Stepwise swaps in an antibody Fv against a bacterial Rieske protein

The target is a bacterial Rieske 2Fe-2S domain-containing protein, possibly a single domain of it.

Target sequence: MKASSDYSPGTSRPAGEYPVGQASDFSERQARVFVINGIEIGVYRRGSRFYAYRNTCPHQGGPVCEGMVLGKVEPNVEGDRTITGERFSEDLLHIVCPWHGYEYDLTTGRCVTDSRMRLRTHDVVQRGEELYVRA

Starting Fv, with heavy chain (HC) and light chain (LC) each numbered sequentially: VH: EVQLQESGPGLVKPSETLSLTCTVSGDSVRNYNWNWIRQPPGRALEWMGYITLGGRTYYSLSLRSRITISRDTSKNQYSLRLSSVTAADTAMYYCALIDSSSYALAYWGQGTTVTVSS VL: DIVLTQSPSSLSASVGDRVTITCRASESIKKGRFNWLHWFQQKPGKAPKLLIYLASKLQSGVPSRFSGSGSGTDFTLTISSLQPEDFATYYCQQLTFKSSTFGQGTKLEIK

All structures and binding effects here are a model's predictions, presumably sensible but never measured.

Step 1 applies HC p.Tyr32Ser + HC p.Ser100Gln + LC p.Trp36Phe, and predicted binding is essentially unchanged. In CDR-H3, Gln100 keeps serine's backbone pairing with target Val69 and reaches further, hydrogen bonding to the backbone of target Ala31, Cys65 and Gly67. Against that, HC Ser32 gives up tyrosine's faint touch on target Gln30, the framework residue LC Phe36 holds target Met68 but not Val96, and HC Arg30 and Asn31 lose hydrogen bonds. Gains and losses may cancel. The starting design remains the incumbent.

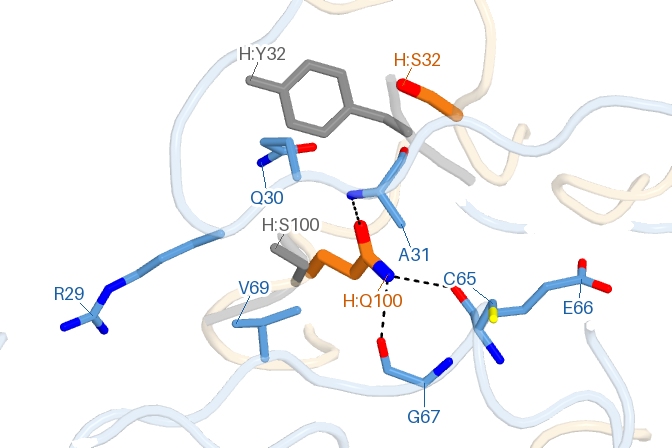
HC p.Ser100Gln and HC p.Tyr32Ser near target Gln30, Ala31, Cys65, Gly67 and Val69, with old side chains gray, new ones orange and target residues blue. In every panel, a dashed line is a polar contact in that particular model; the text follows the consensus of the predictions, so the two can differ.

Step 2, LC p.Gly32Arg, is predicted to strengthen binding. The CDR-L1 glycine offers only a backbone hydrogen bond to target His100, whereas arginine lies along target His100, Gly101 and Tyr102. The added surface from a long side chain plausibly outweighs that bond and two others lost between the CDR-H2 backbone and target Glu66. This design becomes the incumbent.

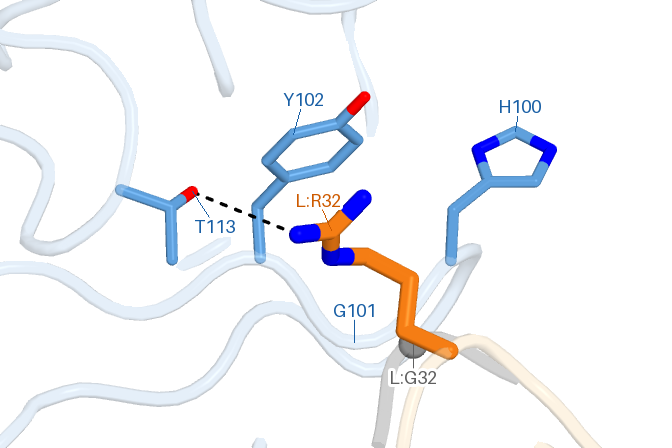
LC p.Gly32Arg beside target His100, Gly101 and Tyr102.

Step 3, HC p.Asn31Arg + HC p.Tyr32Arg + LC p.Leu54Ala, brings a large predicted loss. In CDR-H1, the hydrogen bond from Asn31 to target Arg32 gives way to two positive charges close together, and the arginine replacing HC Tyr32 hardly reaches target Gln30. In CDR-L2, alanine retains little of leucine's contact with target Met68. HC Ser100 also loses its pairing with target Val69. Repulsion and poorer packing could both contribute, and the incumbent stays.

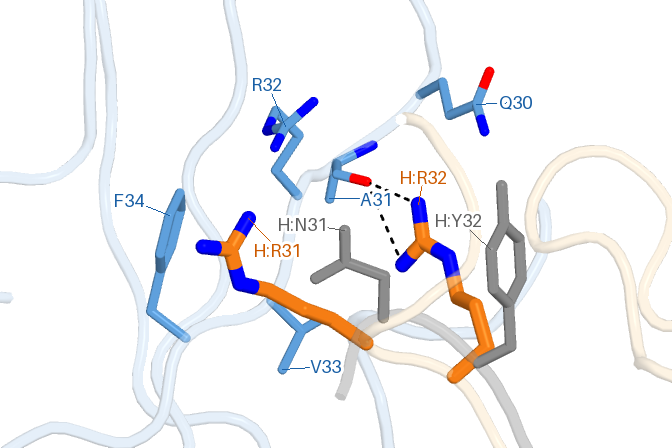
HC p.Asn31Arg and HC p.Tyr32Arg near target Gln30 and Arg32, with the old binder laid onto the new pose.

Step 4, LC p.Arg32Met + LC p.Phe34Tyr, has no clear predicted effect. Methionine still covers target Gly101 and Tyr102, though not His100, which hints that length matters here more than positive charge. Further along CDR-L1, Tyr34 gains a hydrogen bond to target Glu103 and keeps Leu70, but gives up phenylalanine's nonpolar contacts with Met68 and Val96. The exchange looks even, and neither swap is kept.

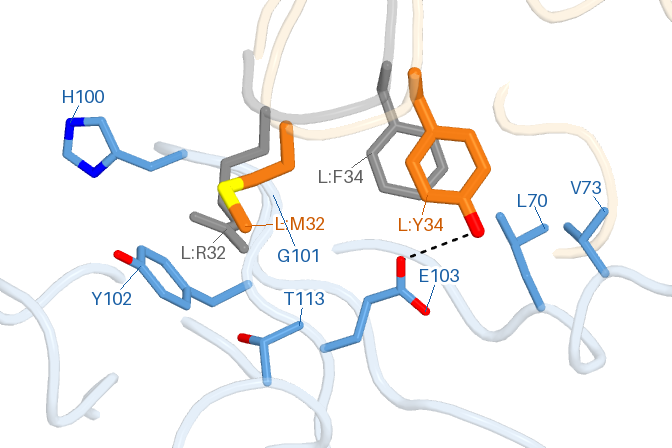
LC p.Phe34Tyr and LC p.Arg32Met near target Leu70, His100, Gly101, Tyr102 and Glu103.

Step 5, HC p.Arg30Asp + LC p.Arg33Asn, is expected to hurt. Aspartate might seem a better neighbor for target Arg32, but it only grazes that residue. The arginine it replaces, despite the like charge, rests against target Met1 and Arg32 and hydrogen bonds to the Val33 backbone. Meanwhile LC Asn33 reduces a salt bridge with target Glu103 to a neutral hydrogen bond. Either shortening could explain the result, and both arginines stay.

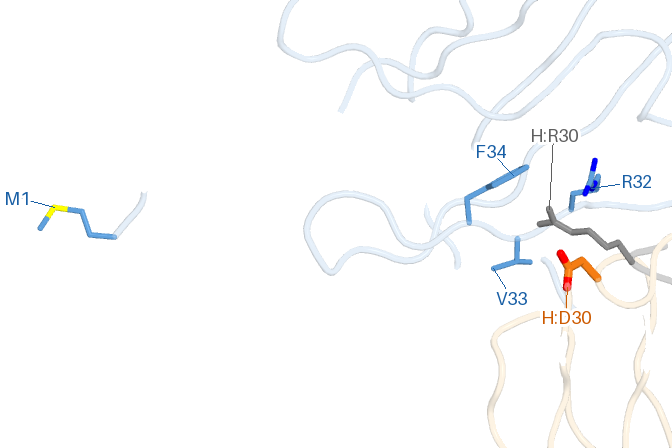
HC p.Arg30Asp near target Met1, Arg32 and Val33.

Step 6, HC p.Tyr32Val + HC p.Leu53Ile + LC p.Arg32Asp, is predicted to bind much more weakly. LC Asp32 keeps only target Gly101 from arginine's footprint and sets a negative charge near target Glu103. HC Val32 loses target Gln30, while Ile53 in CDR-H2 adds contact with target Val33 and a backbone hydrogen bond to Glu66. The pose shifts, and HC Arg30 and Asn31 lose hydrogen bonds. The acid is a reasonable suspect, though it is not tested alone. The set is dropped.

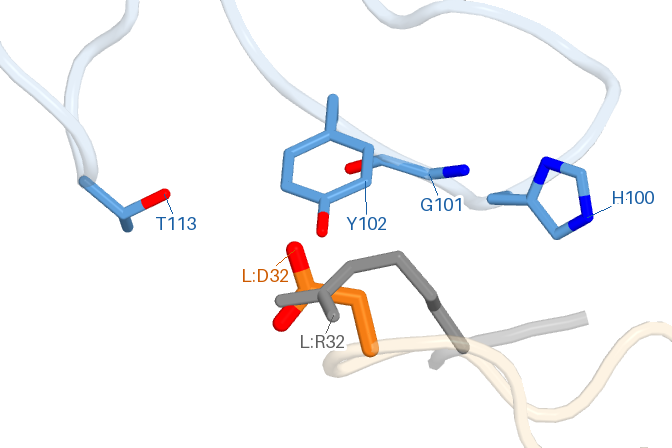
LC p.Arg32Asp beside target His100, Gly101 and Tyr102.

Step 7, HC p.Ser28Gly + HC p.Gly54Arg + HC p.Arg56Trp, is expected to reduce affinity sharply. In CDR-H2, Arg56 bridges two target acids, Glu40 and Glu66, while tryptophan finds no lasting contact. The new Arg54 recovers a salt bridge to Glu40 only, and HC Thr52 also lets go of Glu66. In CDR-H1, Gly28 loses serine's hydrogen bond to target Arg32. Leaving Glu66 short of partners probably accounts for part of the cost. The incumbent is unchanged.

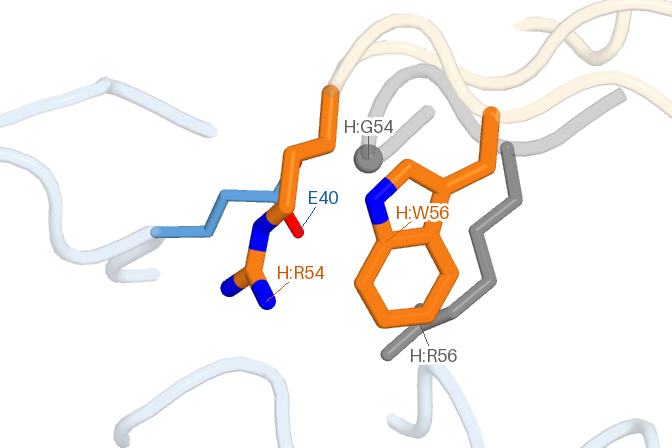
HC p.Gly54Arg and HC p.Arg56Trp near target Glu40, with the old binder laid onto the new pose.

Step 8, HC p.Asn33His + LC p.Lys57Ile, gives a predicted gain. The CDR-H1 asparagine scarcely meets target Glu66, but histidine sits against it and hydrogen bonds to its backbone. HC Gly54 and LC Phe97 also engage that glutamate. In CDR-L2, Ile57 surrenders lysine's salt bridge to target Glu86 and keeps the contact with Phe88, a natural partner for a nonpolar side chain. Closer enclosure of Glu66 may drive the gain, but the swaps are not separated. Both enter the incumbent.

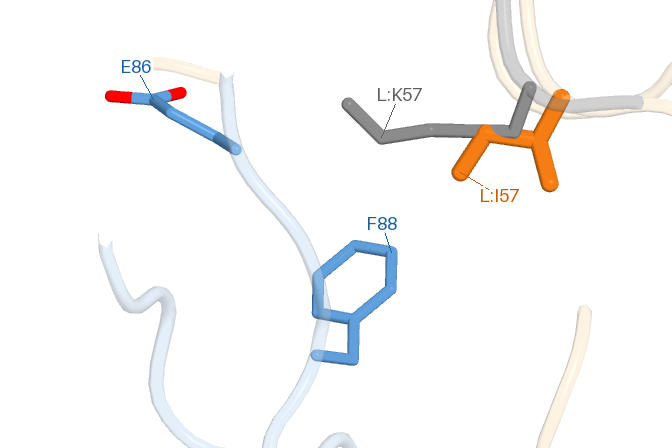
LC p.Lys57Ile near target Glu86 and Phe88.

Step 9, HC p.Gly54Val + HC p.Ser100Thr, leaves predicted affinity about level. Val54 keeps the backbone hydrogen bond to target Glu66 and adds contact with Val33, Glu40 and Glu66, although a nonpolar group does little to satisfy acids. Thr100 preserves serine's bonds to the backbone of target Arg29 and Val69 but loses the one to Gln30. Both swaps appear tolerated, and neither is carried forward.

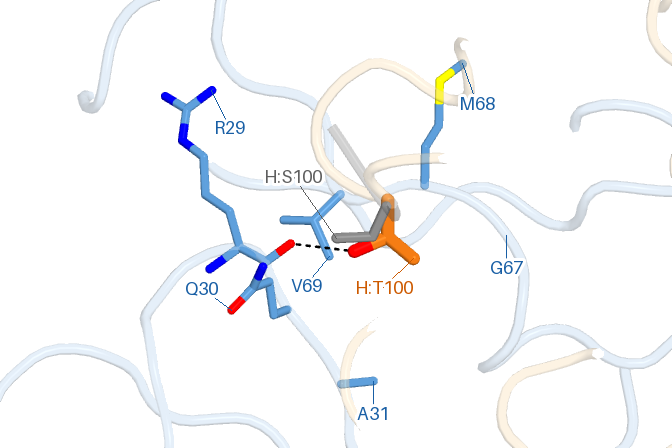
HC p.Ser100Thr near target Arg29, Gln30 and Val69.

Step 10, HC p.Leu53Arg + HC p.Tyr103Phe + LC p.Phe97Tyr, is predicted to bind about as well as the incumbent. Arg53 still lies against target Val33 and Glu66, and now hydrogen bonds to the Ala31 backbone. HC Phe103 keeps target Met68 but loses Gly67. In CDR-L3, Tyr97 retains phenylalanine's place among target Pro63, Glu66, Pro98 and Trp99, adding a hydrogen bond to Glu66. The new bonds may only repay the cost of taking polar groups out of water. Nothing is adopted.

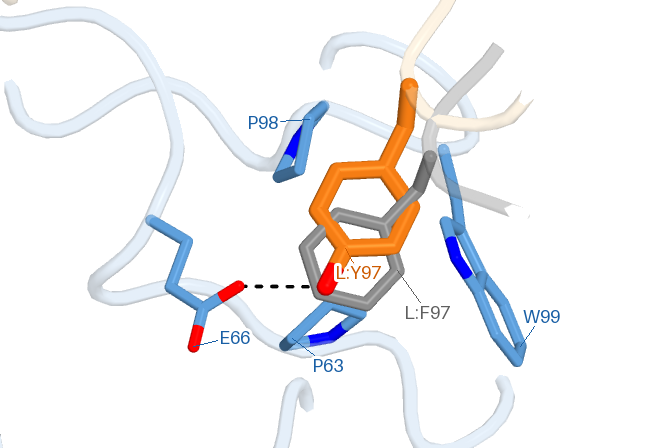
LC p.Phe97Tyr among target Pro63, Glu66, Pro98 and Trp99.

Step 11, LC p.Trp36Phe alone, is expected neither to help nor to hurt. Both rings contact target Met68, so the extra bulk of tryptophan seems unnecessary in this setting. The incumbent keeps Trp36.

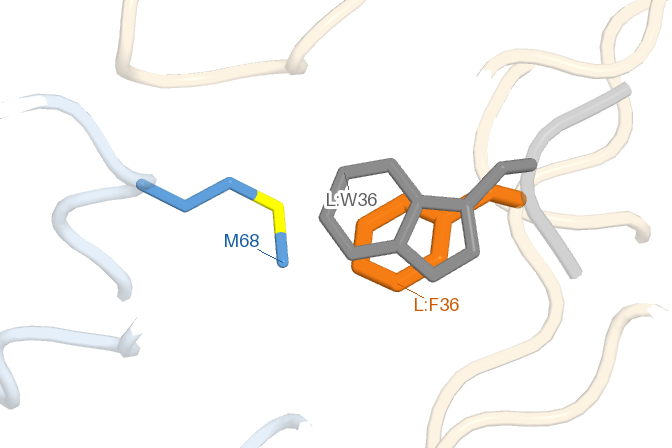
LC p.Trp36Phe beside target Met68.

Step 12, HC p.Ser100Gln + LC p.Trp36Phe + LC p.Leu95Tyr, is expected to enhance affinity. Gln100 trades serine's hydrogen bonds to target Arg29 and Gln30 for bonds to the backbone of Ala31, Cys65 and Gly67, while resting against Gln30 and keeping the Val69 pairing. Its amide can both donate and accept, which suits exposed backbone. LC Phe36 still meets target Met68, and neither residue at LC 95 in CDR-L3 holds a steady target contact. Nearby, HC Tyr103 and LC Lys31 gain hydrogen bonds to the backbone of target Glu66 and Pro98, respectively.

Glutamine is an appealing explanation, but it brings no net gain in step 1, where it accompanies HC p.Tyr32Ser on a different background, and Tyr95 could act indirectly. All three swaps join the incumbent.

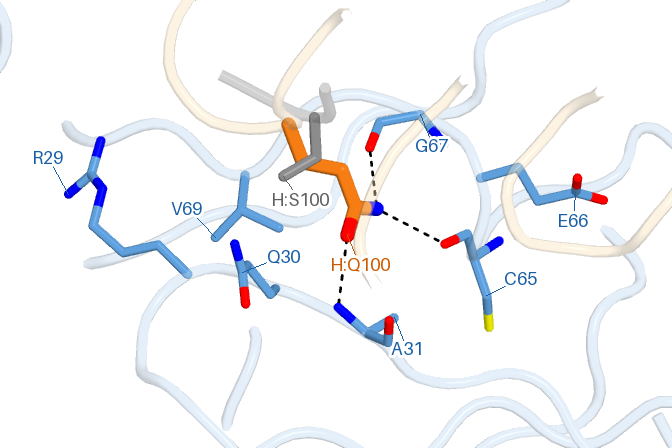
HC p.Ser100Gln near target Gln30, Ala31, Cys65, Gly67 and Val69.

Step 13, LC p.Tyr53Phe, makes no appreciable difference to predicted binding. Without its hydroxyl, this CDR-L2 ring moves from a glancing touch to fuller contact with target Phe88, and LC Ser64 reaches target Thr84. These additions apparently count for little, so Tyr53 stays.

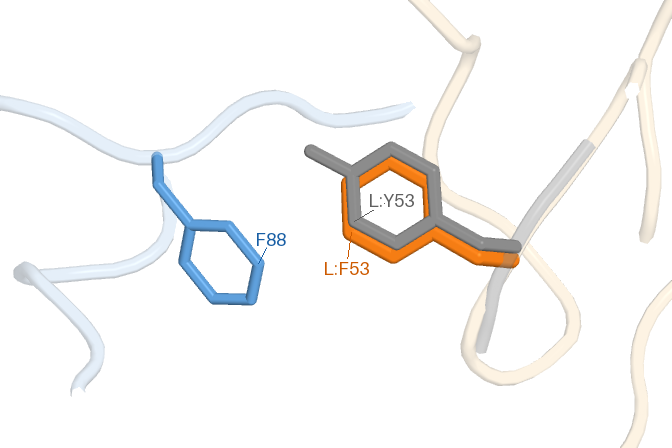
LC p.Tyr53Phe beside target Phe88.

Step 14, HC p.Leu53Val + LC p.Phe36His, is also predicted to be roughly neutral. The shorter Val53 keeps target Glu66 but loses Val33, and the more polar LC His36 only brushes target Met68. HC Gly54 and LC Lys31 each lose a hydrogen bond, while HC Ser101 picks up target Arg29. The contacts do not explain why this costs so little. The incumbent stands.

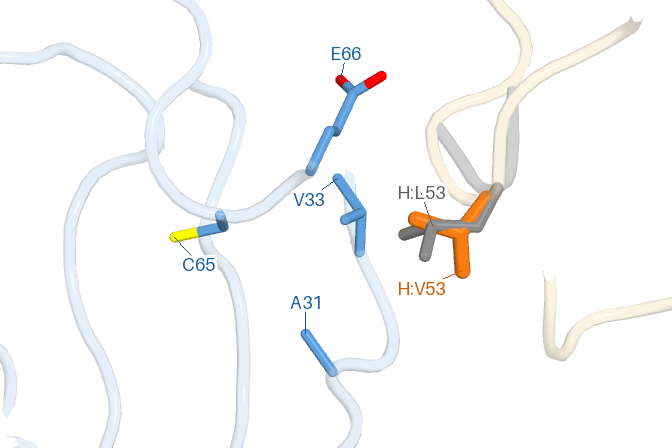
HC p.Leu53Val near target Val33 and Glu66.

Step 15, HC p.Asn31Asp + HC p.Thr52Ala + HC p.Leu53Tyr, is predicted to weaken binding considerably. Asp31 turns a hydrogen bond with target Arg32 into a salt bridge, and Tyr53 exchanges target Val33 for Ala31 and a bond to the Cys65 backbone. However, Ala52 in CDR-H2 lacks the hydroxyl that threonine offers target Glu66, and HC Gly54 loses its bond to the same residue. Disruption around Glu66 may outweigh the new charge pair, though no single swap can be blamed. All are discarded.

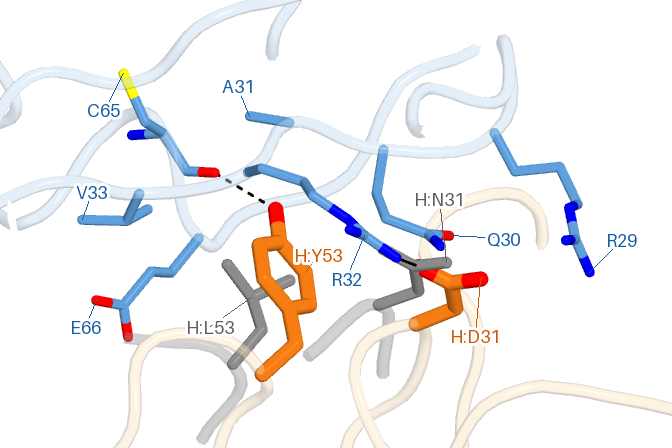
HC p.Leu53Tyr and HC p.Asn31Asp near target Ala31, Arg32, Cys65 and Glu66.

Step 16, HC p.Gly54Arg alone, yields little or no predicted change. Arginine forms a salt bridge with target Glu40 and lies against Val33 and Glu66, but glycine's backbone bond to Glu66 disappears and HC Arg56 loses target Pro63. That even trade suggests the loss in step 7 owes more to the accompanying swaps. Gly54 is retained.

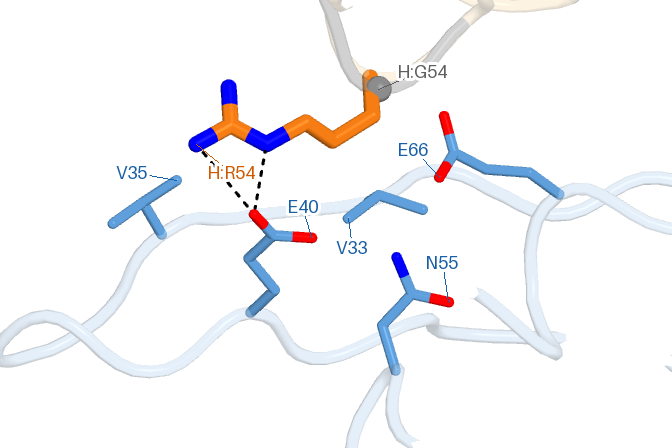
HC p.Gly54Arg near target Val33, Glu40 and Glu66.

Step 17, HC p.Thr52Tyr, is a predicted loss. The ring leans on target Glu66 without reproducing threonine's hydrogen bond. HC Arg56 also loses target Pro63, and LC Lys31 its bonds to the backbone of target Pro98 and Trp99. Together with the alanine variant, this suggests that the site needs a hydroxyl on a short side chain. Thr52 stays.

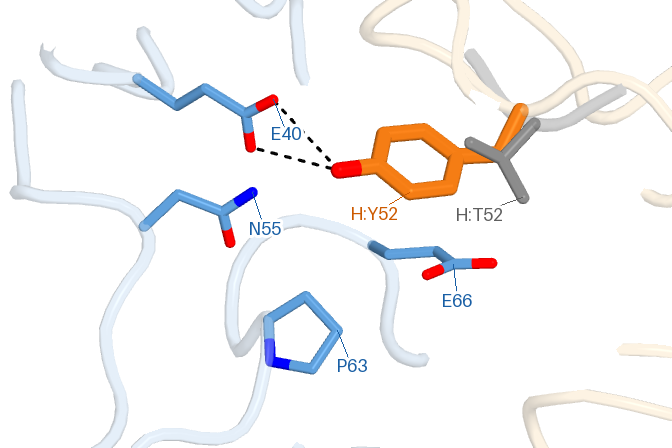
HC p.Thr52Tyr near target Pro63 and Glu66.

The best design overall is the incumbent from step 12, carrying HC p.Asn33His + HC p.Ser100Gln + LC p.Gly32Arg + LC p.Trp36Phe + LC p.Lys57Ile + LC p.Leu95Tyr. It is predicted to bind much more tightly than the start, with a confidently modelled interface.

Final sequence: VH: EVQLQESGPGLVKPSETLSLTCTVSGDSVRNYHWNWIRQPPGRALEWMGYITLGGRTYYSLSLRSRITISRDTSKNQYSLRLSSVTAADTAMYYCALIDQSSYALAYWGQGTTVTVSS VL: DIVLTQSPSSLSASVGDRVTITCRASESIKKRRFNFLHWFQQKPGKAPKLLIYLASILQSGVPSRFSGSGSGTDFTLTISSLQPEDFATYYCQQYTFKSSTFGQGTKLEIK

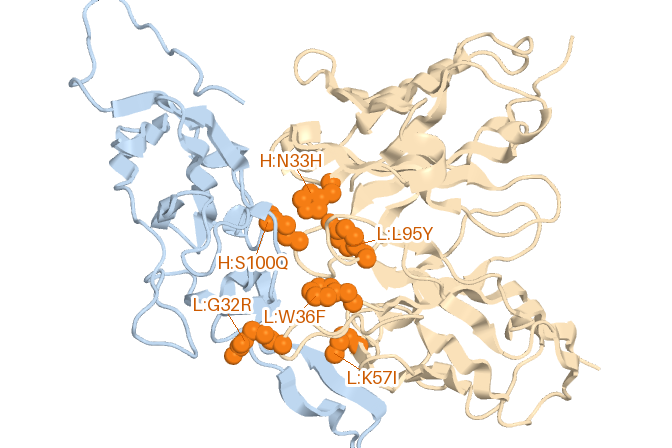
The whole final complex, with the target pale blue, the binder pale orange and side chains that differ from the start as orange spheres.

Against this target, the predictions favor surrounding Glu66 with hydrogen bond donors: a short hydroxyl side chain at HC 52, histidine at HC 33, and an arginine at HC 56 that also reaches target Glu40. They favor a long side chain at LC 32 along target Gly101 and Tyr102, where arginine gives the only gain traced to a single swap, and a positive charge at LC 33 facing target Glu103. Glutamine at HC 100 suits the backbone of target Ala31, Cys65 and Gly67, although its benefit appears only in combination.

The favored design covers target Met68, Leu70, Phe88 and Val96 with nonpolar side chains at LC 34, 54 and 57, and places an aromatic ring at LC 97 against target Pro63, Pro98 and Trp99. It also keeps HC Arg30, Asn31 and Tyr32 along target Gln30 to Phe34. HC 53, HC 54 and LC 36 accept several side chains with little predicted change.

The clearest thing to avoid is a bulky ring in place of HC Thr52. On evidence from combined swaps, the predictions also disfavor removing its hydroxyl, losing HC Arg56, shortening HC Arg30 and LC Arg33, or placing an acid at LC 32 or an arginine at HC 31. A new salt bridge or hydrogen bond does not by itself ensure a predicted gain, especially when it displaces an existing contact.